The target is a glyoxalase from Micromonospora.

Target sequence: MSRSTTPITWFEIGTDRPEEAEKFYGELFGWTFEEQGSANGGSYRVTGAGGDTGIGGAIRGTDGTSPTYTVFYAEVADVAETCRRAEAAGGRVLVPARTTPSGLTSAHLLDSTGNRLGIFTPPPQQS

Starting nanobody, numbered sequentially rather than by an antibody scheme: QVQLQESGGGLVQAGGSLRLSCAASGNISATYNMGWYRQAPGKEREFVAAIAFLDYTNYADSVKGRFTISRDNAKNTVYLQMNSLKPEDTAVYYCASNGGRYWGQGTQVTVSS

Computed backbone of the complex, before any changes:
Amino acid sequence: MSRSTTPITWFEIGTDRPEEAEKFYGELFGWTFEEQGSANGGSYRVTGAGGDTGIGGAIRGTDGTSPTYTVFYAEVADVAETCRRAEAAGGRVLVPARTTPSGLTSAHLLDSTGNRLGIFTPPPQQS
Amino acid sequence: QVQLQESGGGLVQAGGSLRLSCAASGNISATYNMGWYRQAPGKEREFVAAIAFLDYTNYADSVKGRFTISRDNAKNTVYLQMNSLKPEDTAVYYCASNGGRYWGQGTQVTVSS
């Protein structure tokens, strides 16, 4: 399938108070969460928020040295190239591209007005 | 909709190792959070391990240090490497997506004493 669009397929809420955030969204929206560990030094609490037809996301525990955030992740064909294009367009790379052991590459950007967003390259489809 | 297919179960001696696989297809957002659960006869299904977006992982205390969850995004497949197996690890192991919203049919793991 041609990659002619840039869909949003994940979201992330960054906070140094992840337990409090989980309670807030649970009470407000009825979201349920599954804690998915702390491999990179912070908690990661996943929710299927939109059910079968929406997107899911997570609350990521942070160390509190950066502002809280709510970001979408846009699916792009090439994270490194998108980072270069973002800087050329007046944005900035906030968290540089990195590739996980599972092969997913991601980054966080600031747009030209200072708003934070995520980008990632999805796993390639097998055969 | 998400389809999950487990494989790799079997009979193994205590102290041995086994690797389970779970191939996933369907709604891609739902496959970013994958996990393993297990159910022994007469017991409730219990959490074993999970891997989420960006490879965040979590393990039940009873398997920590012995089991390793991993993912190959190129194959959209999640693995559970089970080492130092004990008879109490005997169960049907289920792959799950989205915190248990989607389930595979399970694969039997039997650890002989």
């Amino acid at each position: 399938m041609s990659r002619s669009t840039t869909p949003i397929t994940w979201f992330e809420i960054g906070t140094d108070r992840p337990e409090e955030a989980e309670k807030f969204y649970g009470e407000l929206f009825g979201w349920t969460f599954e804690e998915q560990g702390s491999a990179n030094g912070g908690s990661y609490r996943v929710t299927g928020a939109g059910g079968d037809t929406g997107i899911g996301g997570a609350i990521r525990g942070t160390d509190g040295t950066s502002p809280t955030y709510t970001v979408f992740y846009a699916e792009v064909a090439d994270v490194a190239e998108t980072c270069r294009r973002a800087e050329a367009a007046g944005g900035r790379v906030l968290v540089p591209a990195r590739t996980t052991p599972s092969g997913l590459t991601s980054a966080h950007l600031l747009d030209s007005t200072g708003n934070r967003l995520g980008i990632f390259t999805p796993p390639p489809q097998q055969s | 909709q998400v389809q999950l297919q487990e494989s790799g179960g079997g009979l193994v001696q205590a102290g041995g190792s086994l690797r389970l696989s779970c191939a996933a297809s369907g709604n891609i957002s739902a496959t970013y959070n994958m996990g393993w659960y297990r159910q022994a006869p007469g017991k409730e299904r219990e959490f074993v391990a999970a891997i989420a977006f960006l490879d965040y992982t979590n393990y039940a205390d009873s398997v920590k240090g012995r089991f390793t969850i991993s993912r190959d995004n190129a194959k959209n497949t999640v693995y559970l490497q089970m080492n130092s197996l004990k008879p109490e690890d005997t169960a049907v192991y289920y792959c799950a997506s989205n915190g248990g919203r989607y389930w595979g049919q399970g694969t039997q793991v039997t650890v002989s004493s």

All structures here are predicted, and every verdict on binding is computed from their interfaces rather than measured.

## Mutant 1: position 56

The edit is tyrosine 56 to leucine in the binder's CDR2, where the tyrosine rests against target Tyr44. Predicted affinity decreases, so the starting design remains the incumbent. The mutant has no reliable docked structure, but leucine may be a poor substitute for a broad ring next to Tyr44.

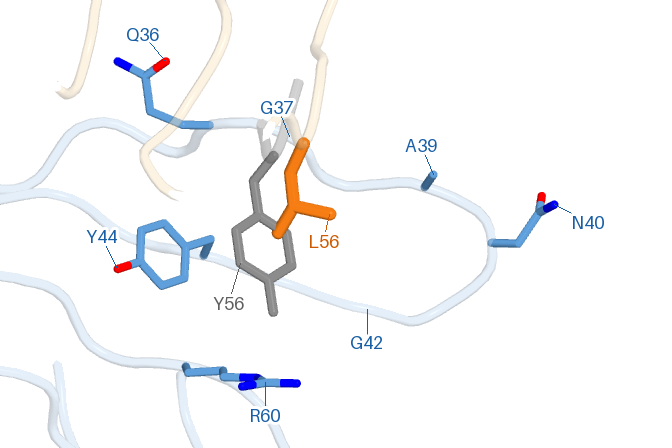
Tyrosine 56 to leucine near target Gln36, Tyr44 and Arg60, with the old side chain gray, the new one orange and target residues blue. Throughout, dashed lines are the polar contacts of just the one model drawn; the text follows the consensus of the predictions, so the two can differ.

## Mutant 2: positions 52 and 98

Alanine 52 to arginine in CDR2 comes with asparagine 98 to arginine in CDR3. The alanine sits against target Gln36 and Tyr44, while the asparagine only grazes target Thr47 and Gly48. The pair comes out behind in the prediction and is dropped. Its placement is uncertain. Crowding at position 52 is plausible, though either arginine could be responsible.

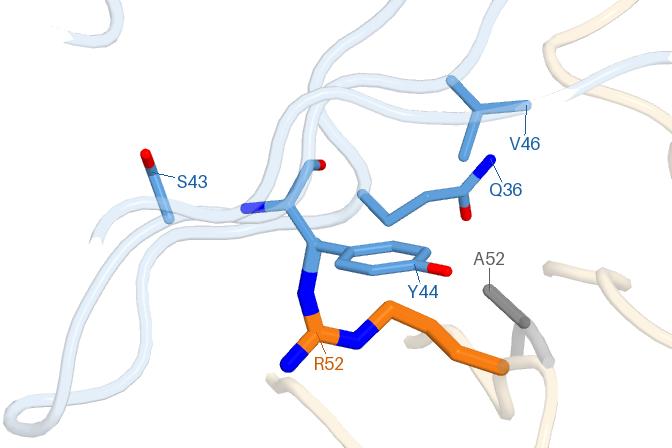
Alanine 52 to arginine beside target Gln36, Tyr44 and Val46.

## Mutant 3: position 98

Asparagine 98 to lysine changes only the residue that skims target Thr47 and Gly48. Predicted affinity is about the same, and the incumbent stays. The lysine meets target Gly48 and hydrogen-bonds to the backbone of target Gly51. CDR1 also picks up contacts, but binder Asn27 and Ser29 lose their bonds to the target backbone, so gains and losses may cancel.

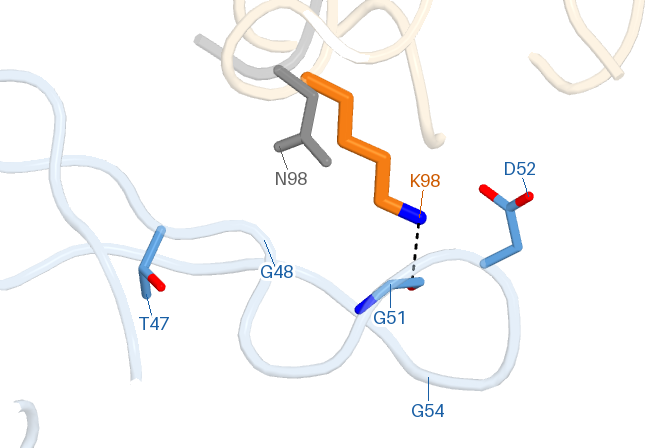
Asparagine 98 to lysine with target Thr47, Gly48 and Gly51.

## Mutant 4: position 27

In CDR1, asparagine 27 to glycine removes a side chain that hydrogen-bonds to the backbone of target Asp52. Predicted affinity increases, making this the incumbent.

Gly27 has no lasting contact with the target. Binder Arg101 now packs against target Asp52, while binder Ser29 loses its bonds to the target backbone and binder Leu54 leaves target Thr100. These contacts do not explain the gain, although glycine may let the loop adopt a less strained shape.

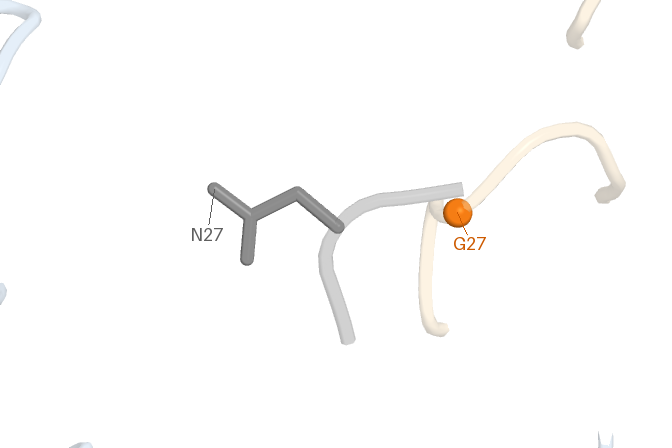
Asparagine 27 to glycine, with the old binder laid onto the new pose and no target residue near enough to draw.

## Mutant 5: positions 32 and 53

This mutant combines tyrosine 32 to phenylalanine with phenylalanine 53 to tyrosine. In CDR1, Tyr32 hydrogen-bonds to target Thr9 and lies against Thr9, Trp10 and Phe120. In CDR2, Phe53 nestles among target Trp10, Tyr44, Tyr73, Leu104 and Phe120.

The mutant comes out far behind in the prediction, and neither edit is kept. No dependable complex emerges. Burying a new hydroxyl in that hydrophobic patch could be costly, as could removing the one at position 32, and the two effects cannot be separated.

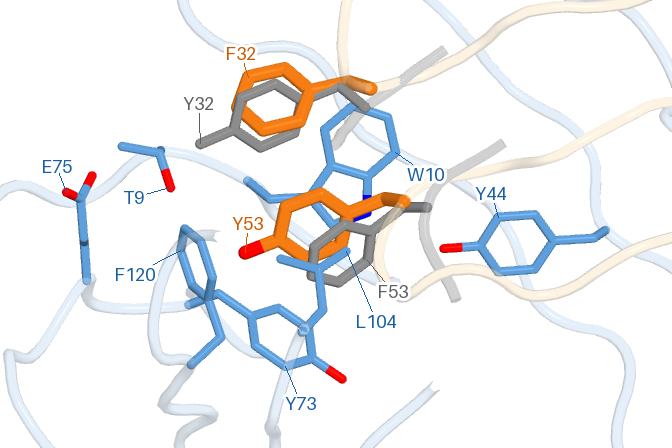
Tyrosine 32 to phenylalanine and phenylalanine 53 to tyrosine among target Thr9, Trp10, Tyr73 and Phe120.

## Mutant 6: positions 56 and 57

Tyrosine 56 to tryptophan is paired with threonine 57 to serine. In the incumbent, the tyrosine touches target Gln36, Ser38 and Tyr44, and the threonine bonds backbone to backbone with target Gly37. Together the edits increase predicted affinity, and both carry forward.

The tryptophan spreads across target Gly37, Asn40, Gly42, Tyr44 and Arg60. The serine's backbone hydrogen-bonds to target Asn40 and to the backbones of Gln36, Ser38 and Ala39. Binder Leu54 also settles against target Thr100, Leu104 and Ser106. A larger ring beside a smaller neighbor may seat CDR2 better along the target's short helix, though this mutant cannot credit either edit alone.

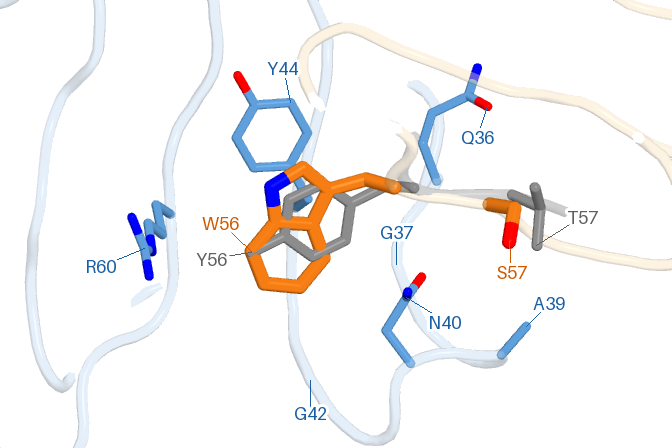
Tyrosine 56 to tryptophan and threonine 57 to serine beside target Gly37, Asn40, Tyr44 and Arg60.

## Mutant 7: position 101

Arginine 101 to lysine alters a CDR3 residue that packs against target Asp52, forms a salt bridge with it and hydrogen-bonds to the backbone of target Gly51. Predicted affinity holds about level, and arginine stays. Lysine retains only the salt bridge, suggesting that the other contacts add little.

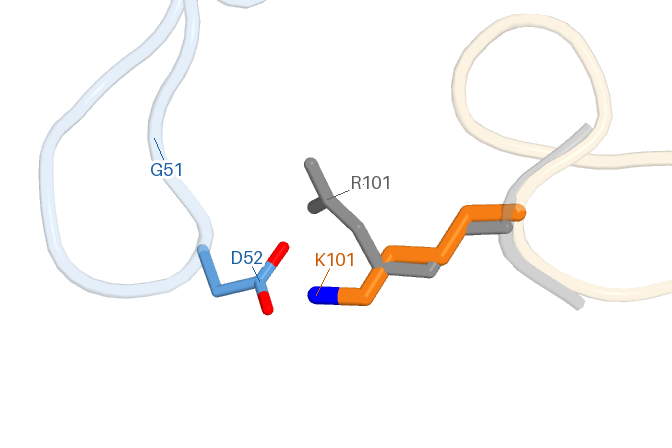
Arginine 101 to lysine near target Gly51 and Asp52.

## Mutant 8: position 32

Tyrosine 32 to leucine replaces the residue that bonds to target Thr9 and leans on Thr9, Trp10 and Phe120. Predicted affinity decreases sharply, so the incumbent stands. Leucine reaches only Trp10, and binder Thr31 and Ala74 lose contacts too. The ring may help set how the whole nanobody sits.

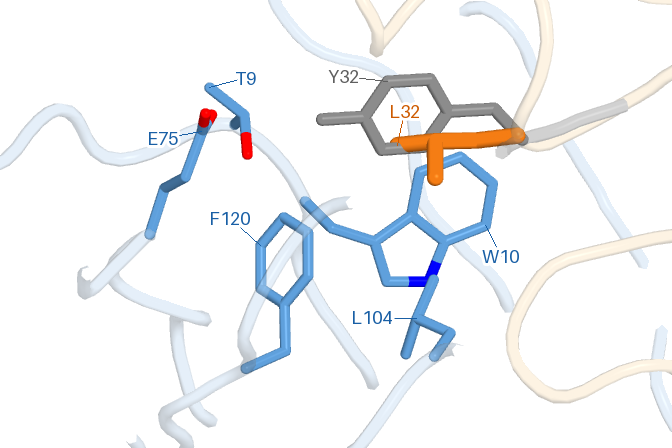
Tyrosine 32 to leucine with target Thr9, Trp10 and Phe120.

## Mutant 9: position 31

Next door in CDR1, threonine 31 to leucine changes a residue touching target Leu104. The prediction puts this mutant far behind, and it is discarded. Its binding geometry is unresolved. Although leucine would seem to suit a hydrophobic neighbor, there may be too little room for it.

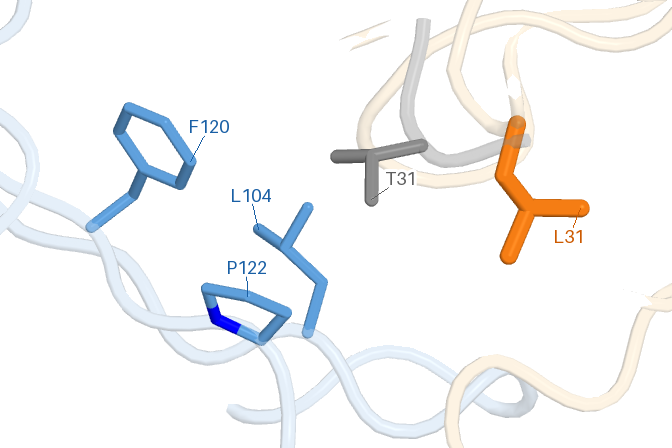
Threonine 31 to leucine, laid onto the earlier design's pose, near target Leu104, Phe120 and Pro122.

## Mutant 10: position 101

Arginine 101 to asparagine removes the charge paired with target Asp52 and shortens the side chain that reaches target Gly51. There is little change in predicted affinity, and the incumbent is retained. Asparagine only brushes Asp52, so even the salt bridge appears dispensable, perhaps because water competes well for those charges.

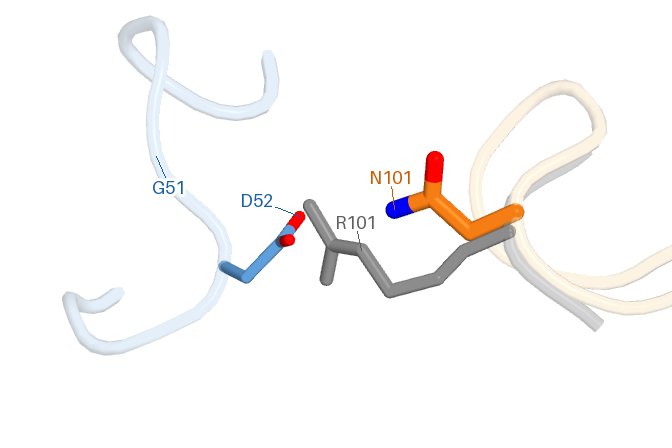
Arginine 101 to asparagine near target Gly51 and Asp52.

## Mutant 11: position 32

Tyrosine 32 to glycine removes the side chain facing target Thr9, Trp10 and Phe120. A large decrease in predicted affinity follows, and tyrosine stays. Glycine makes no consistent contact. Binder Thr31 gains target Phe120, but Ala52, Trp56 and Ser57 in CDR2 each lose some contact. As with leucine, the disturbance spreads, which suggests a supporting role for the tyrosine.

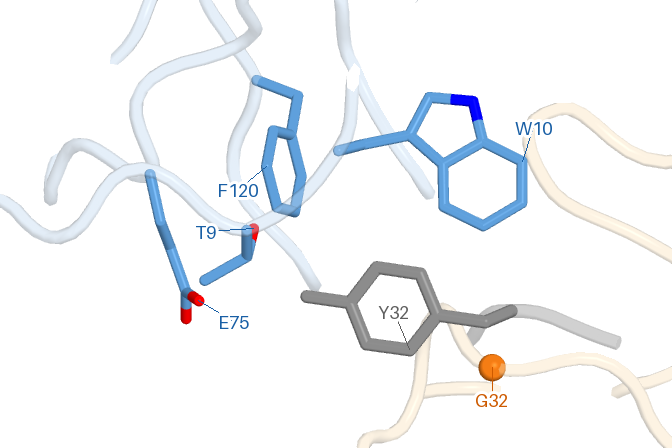
Tyrosine 32 to glycine with target Thr9, Trp10 and Phe120.

## Mutant 12: position 56

Tryptophan 56 to asparagine puts a small amide in place of the ring spanning target Gly37, Asn40, Gly42, Tyr44 and Arg60. It comes out far behind in the prediction and is not kept. The binder cannot be placed with confidence, but asparagine probably offers too little surface to cover this patch.

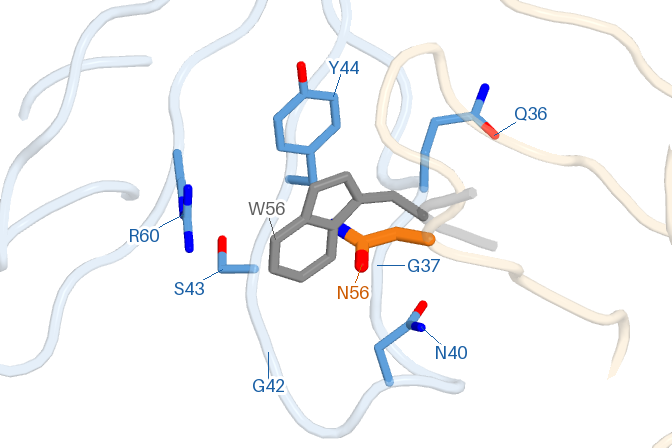
Tryptophan 56 to asparagine, laid onto the earlier design's pose, near target Asn40, Tyr44 and Arg60.

## Mutant 13: position 54

Leucine 54 to isoleucine moves the branch point of a CDR2 side chain lying against target Thr100, Leu104 and Ser106. Predicted affinity decreases steeply, and leucine stays. There is no trustworthy pose to inspect. Since these residues match in size and are both hydrophobic, shape is the likely issue: branching next to the backbone may disturb the loop or its fit.

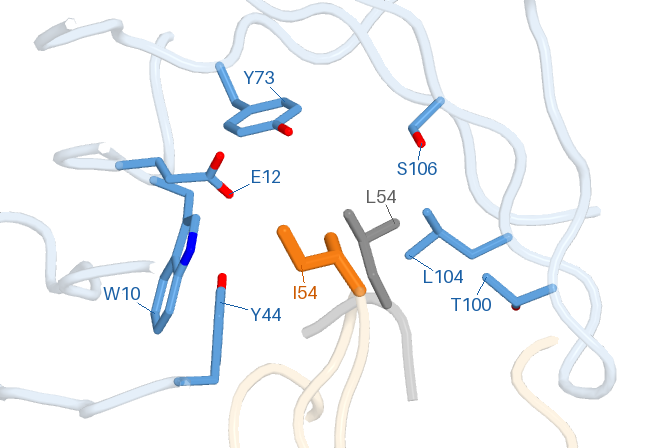
Leucine 54 to isoleucine, laid onto the earlier design's pose, beside target Thr100, Leu104 and Ser106.

## Mutant 14: position 56

Tryptophan 56 to leucine puts an aliphatic side chain where the indole meets the patch around target Tyr44 and Arg60. The incumbent remains far ahead in the prediction. The mutant finds no convincing binding mode. Alongside the asparagine result, this suggests that a smaller residue struggles here whether polar or hydrophobic.

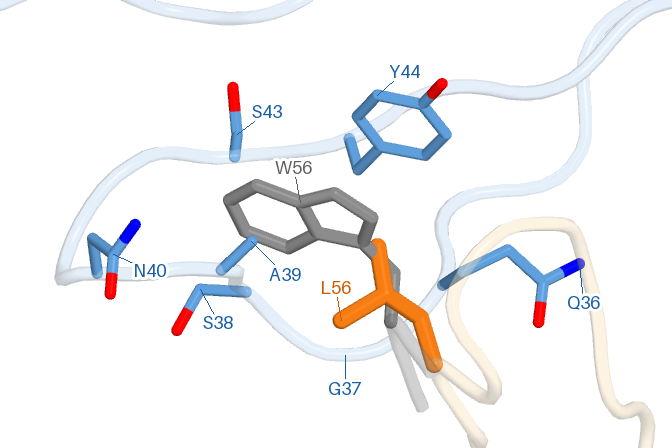
Tryptophan 56 to leucine near target Gly37, Asn40 and Tyr44.

## Mutant 15: position 33

Asparagine 33 to threonine changes a CDR1 residue that rests on target Val46 in the incumbent. Predicted affinity increases greatly, and this mutant takes over.

The threonine packs against target Gln36 instead. Binder Thr31 trades target Leu104 for Trp10, and framework Asn76 gains a hydrogen bond to target Gln125. Meanwhile, binder Tyr32 gives up its bond to target Thr9 and its packing against Trp10. The benefit may come from reseating CDR1 as a whole, and those Tyr32 contacts appear unnecessary in the new arrangement.

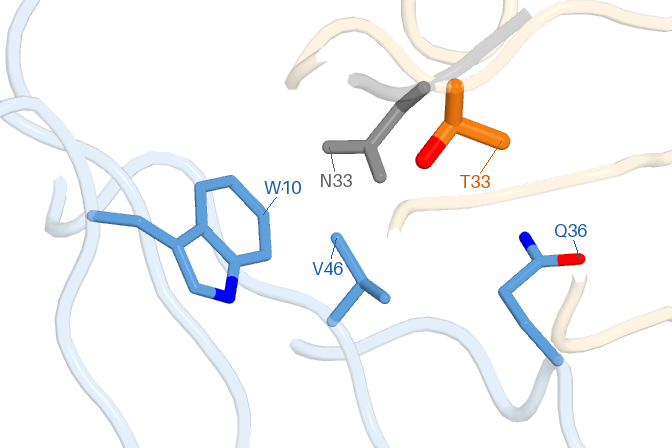
Asparagine 33 to threonine with target Trp10, Gln36 and Val46.

## Mutant 16: position 56

Tryptophan 56 to valine replaces a ring that now covers target Gly37, Asn40, Tyr44 and Arg60. This mutant lands far behind in the prediction and is set aside. Valine touches target Gln36, Gly37 and Tyr44 but misses Asn40 and Arg60. Although binder Asp55 and Ser57 gain hydrogen bonds, neighboring Leu54 loses its packing, so the large ring may help position the rest of CDR2.

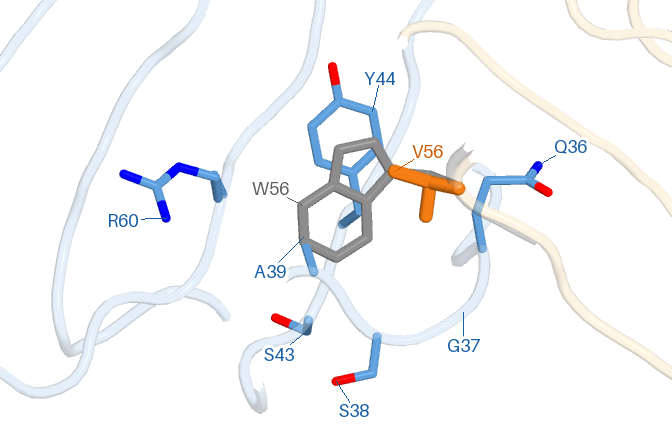
Tryptophan 56 to valine near target Gln36, Gly37, Tyr44 and Arg60.

## Mutant 17: position 56

Tryptophan 56 to tyrosine restores the starting residue where the indole touches target Gly37, Asn40, Tyr44 and Arg60. Predicted affinity decreases, so tryptophan stays. Tyrosine holds only Tyr44. Binder Ser57 loses its backbone bonds to target Ser38 and Ala39, and binder Leu54 loses target Ser106. With the serine unchanged, this isolates a contribution from tryptophan, probably through its wider reach.

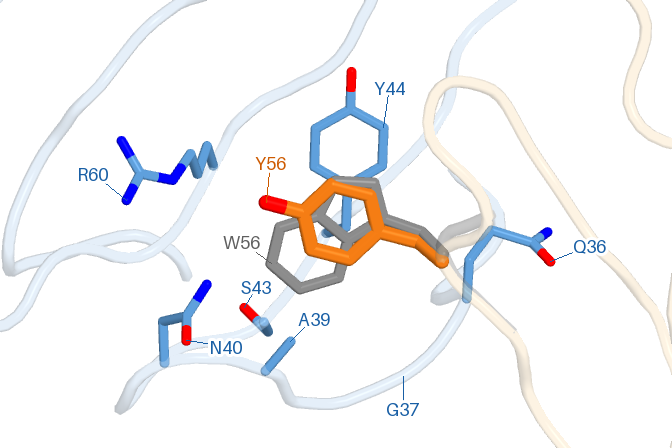
Tryptophan 56 to tyrosine near target Gly37, Asn40, Tyr44 and Arg60.

## Mutant 18: positions 52 and 57

Alanine 52 to serine comes with serine 57 to leucine. The alanine touches target Gln36, and the backbone of binder Ser57 bonds to target Gln36, Ser38, Ala39 and Asn40. Predicted affinity decreases by a wide margin, and both edits are dropped.

Binder Ser52 still meets target Gln36, binder Leu57 swaps that backbone partner for target Gly37, and binder Gly99 gains a bond to target Glu34. Such modest changes do not explain the loss or show which edit causes it.

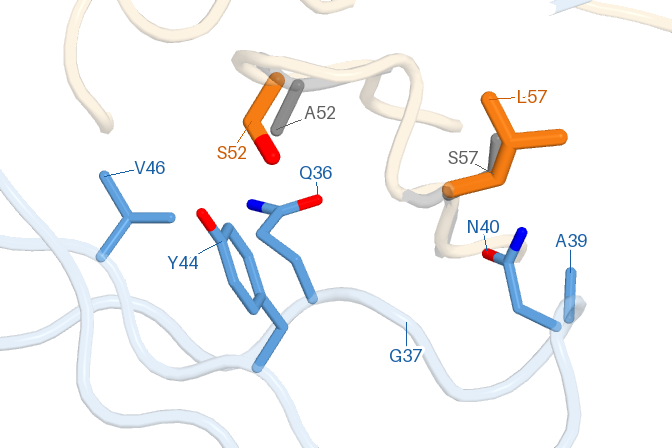
Alanine 52 to serine and serine 57 to leucine among target Gln36, Gly37, Asn40 and Tyr44.

## What the predictions favor

The best design is mutant 15, which comes out far ahead of the start in the prediction. It carries asparagine 27 to glycine, asparagine 33 to threonine, tyrosine 56 to tryptophan and threonine 57 to serine.

Final sequence: QVQLQESGGGLVQAGGSLRLSCAASGGISATYTMGWYRQAPGKEREFVAAIAFLDWSNYADSVKGRFTISRDNAKNTVYLQMNSLKPEDTAVYYCASNGGRYWGQGTQVTVSS

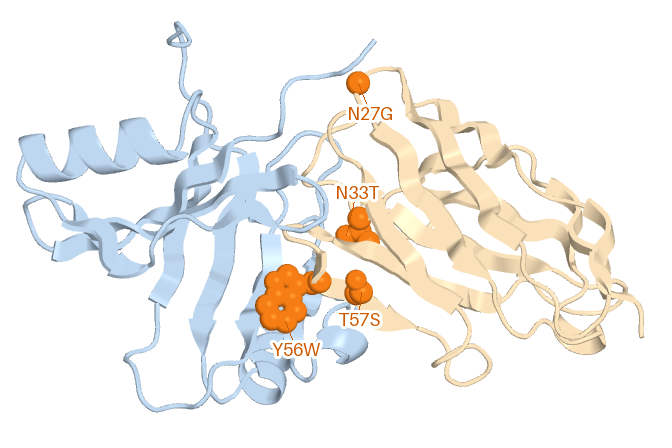
The final complex, with the target pale blue, the binder pale orange and side chains that differ from the start as orange spheres.

CDR2 carries much of this confidently modelled interface. The predictions favor tryptophan at binder position 56 against target Tyr44 and Arg60, and leucine at 54 against target Thr100, Leu104 and Ser106. The best design also keeps Phe53 in the patch formed by target Trp10, Tyr73, Leu104 and Phe120, with small residues at binder positions 52 and 57, the latter bonding through its backbone. Positions 52, 53 and 57 change only in paired edits, so their preferences are less certain. Binder Asp55 and framework Arg71 and Asn73 meet target Ser102, and framework residues 73 to 76 engage the target's tail, though none of these is tested.

In CDR1, the predictions favor glycine at 27, threonine at 31 and 33, and tyrosine at 32, even though that tyrosine is no longer a clear contact in the final complex. The CDR3 edits made singly, at 98 and 101, hardly move predicted affinity. To preserve that affinity, avoid shrinking binder residues 32 or 56, placing leucine at 31 or placing isoleucine at 54, and be wary of added bulk at 52 and 57 or a hydroxyl at 53.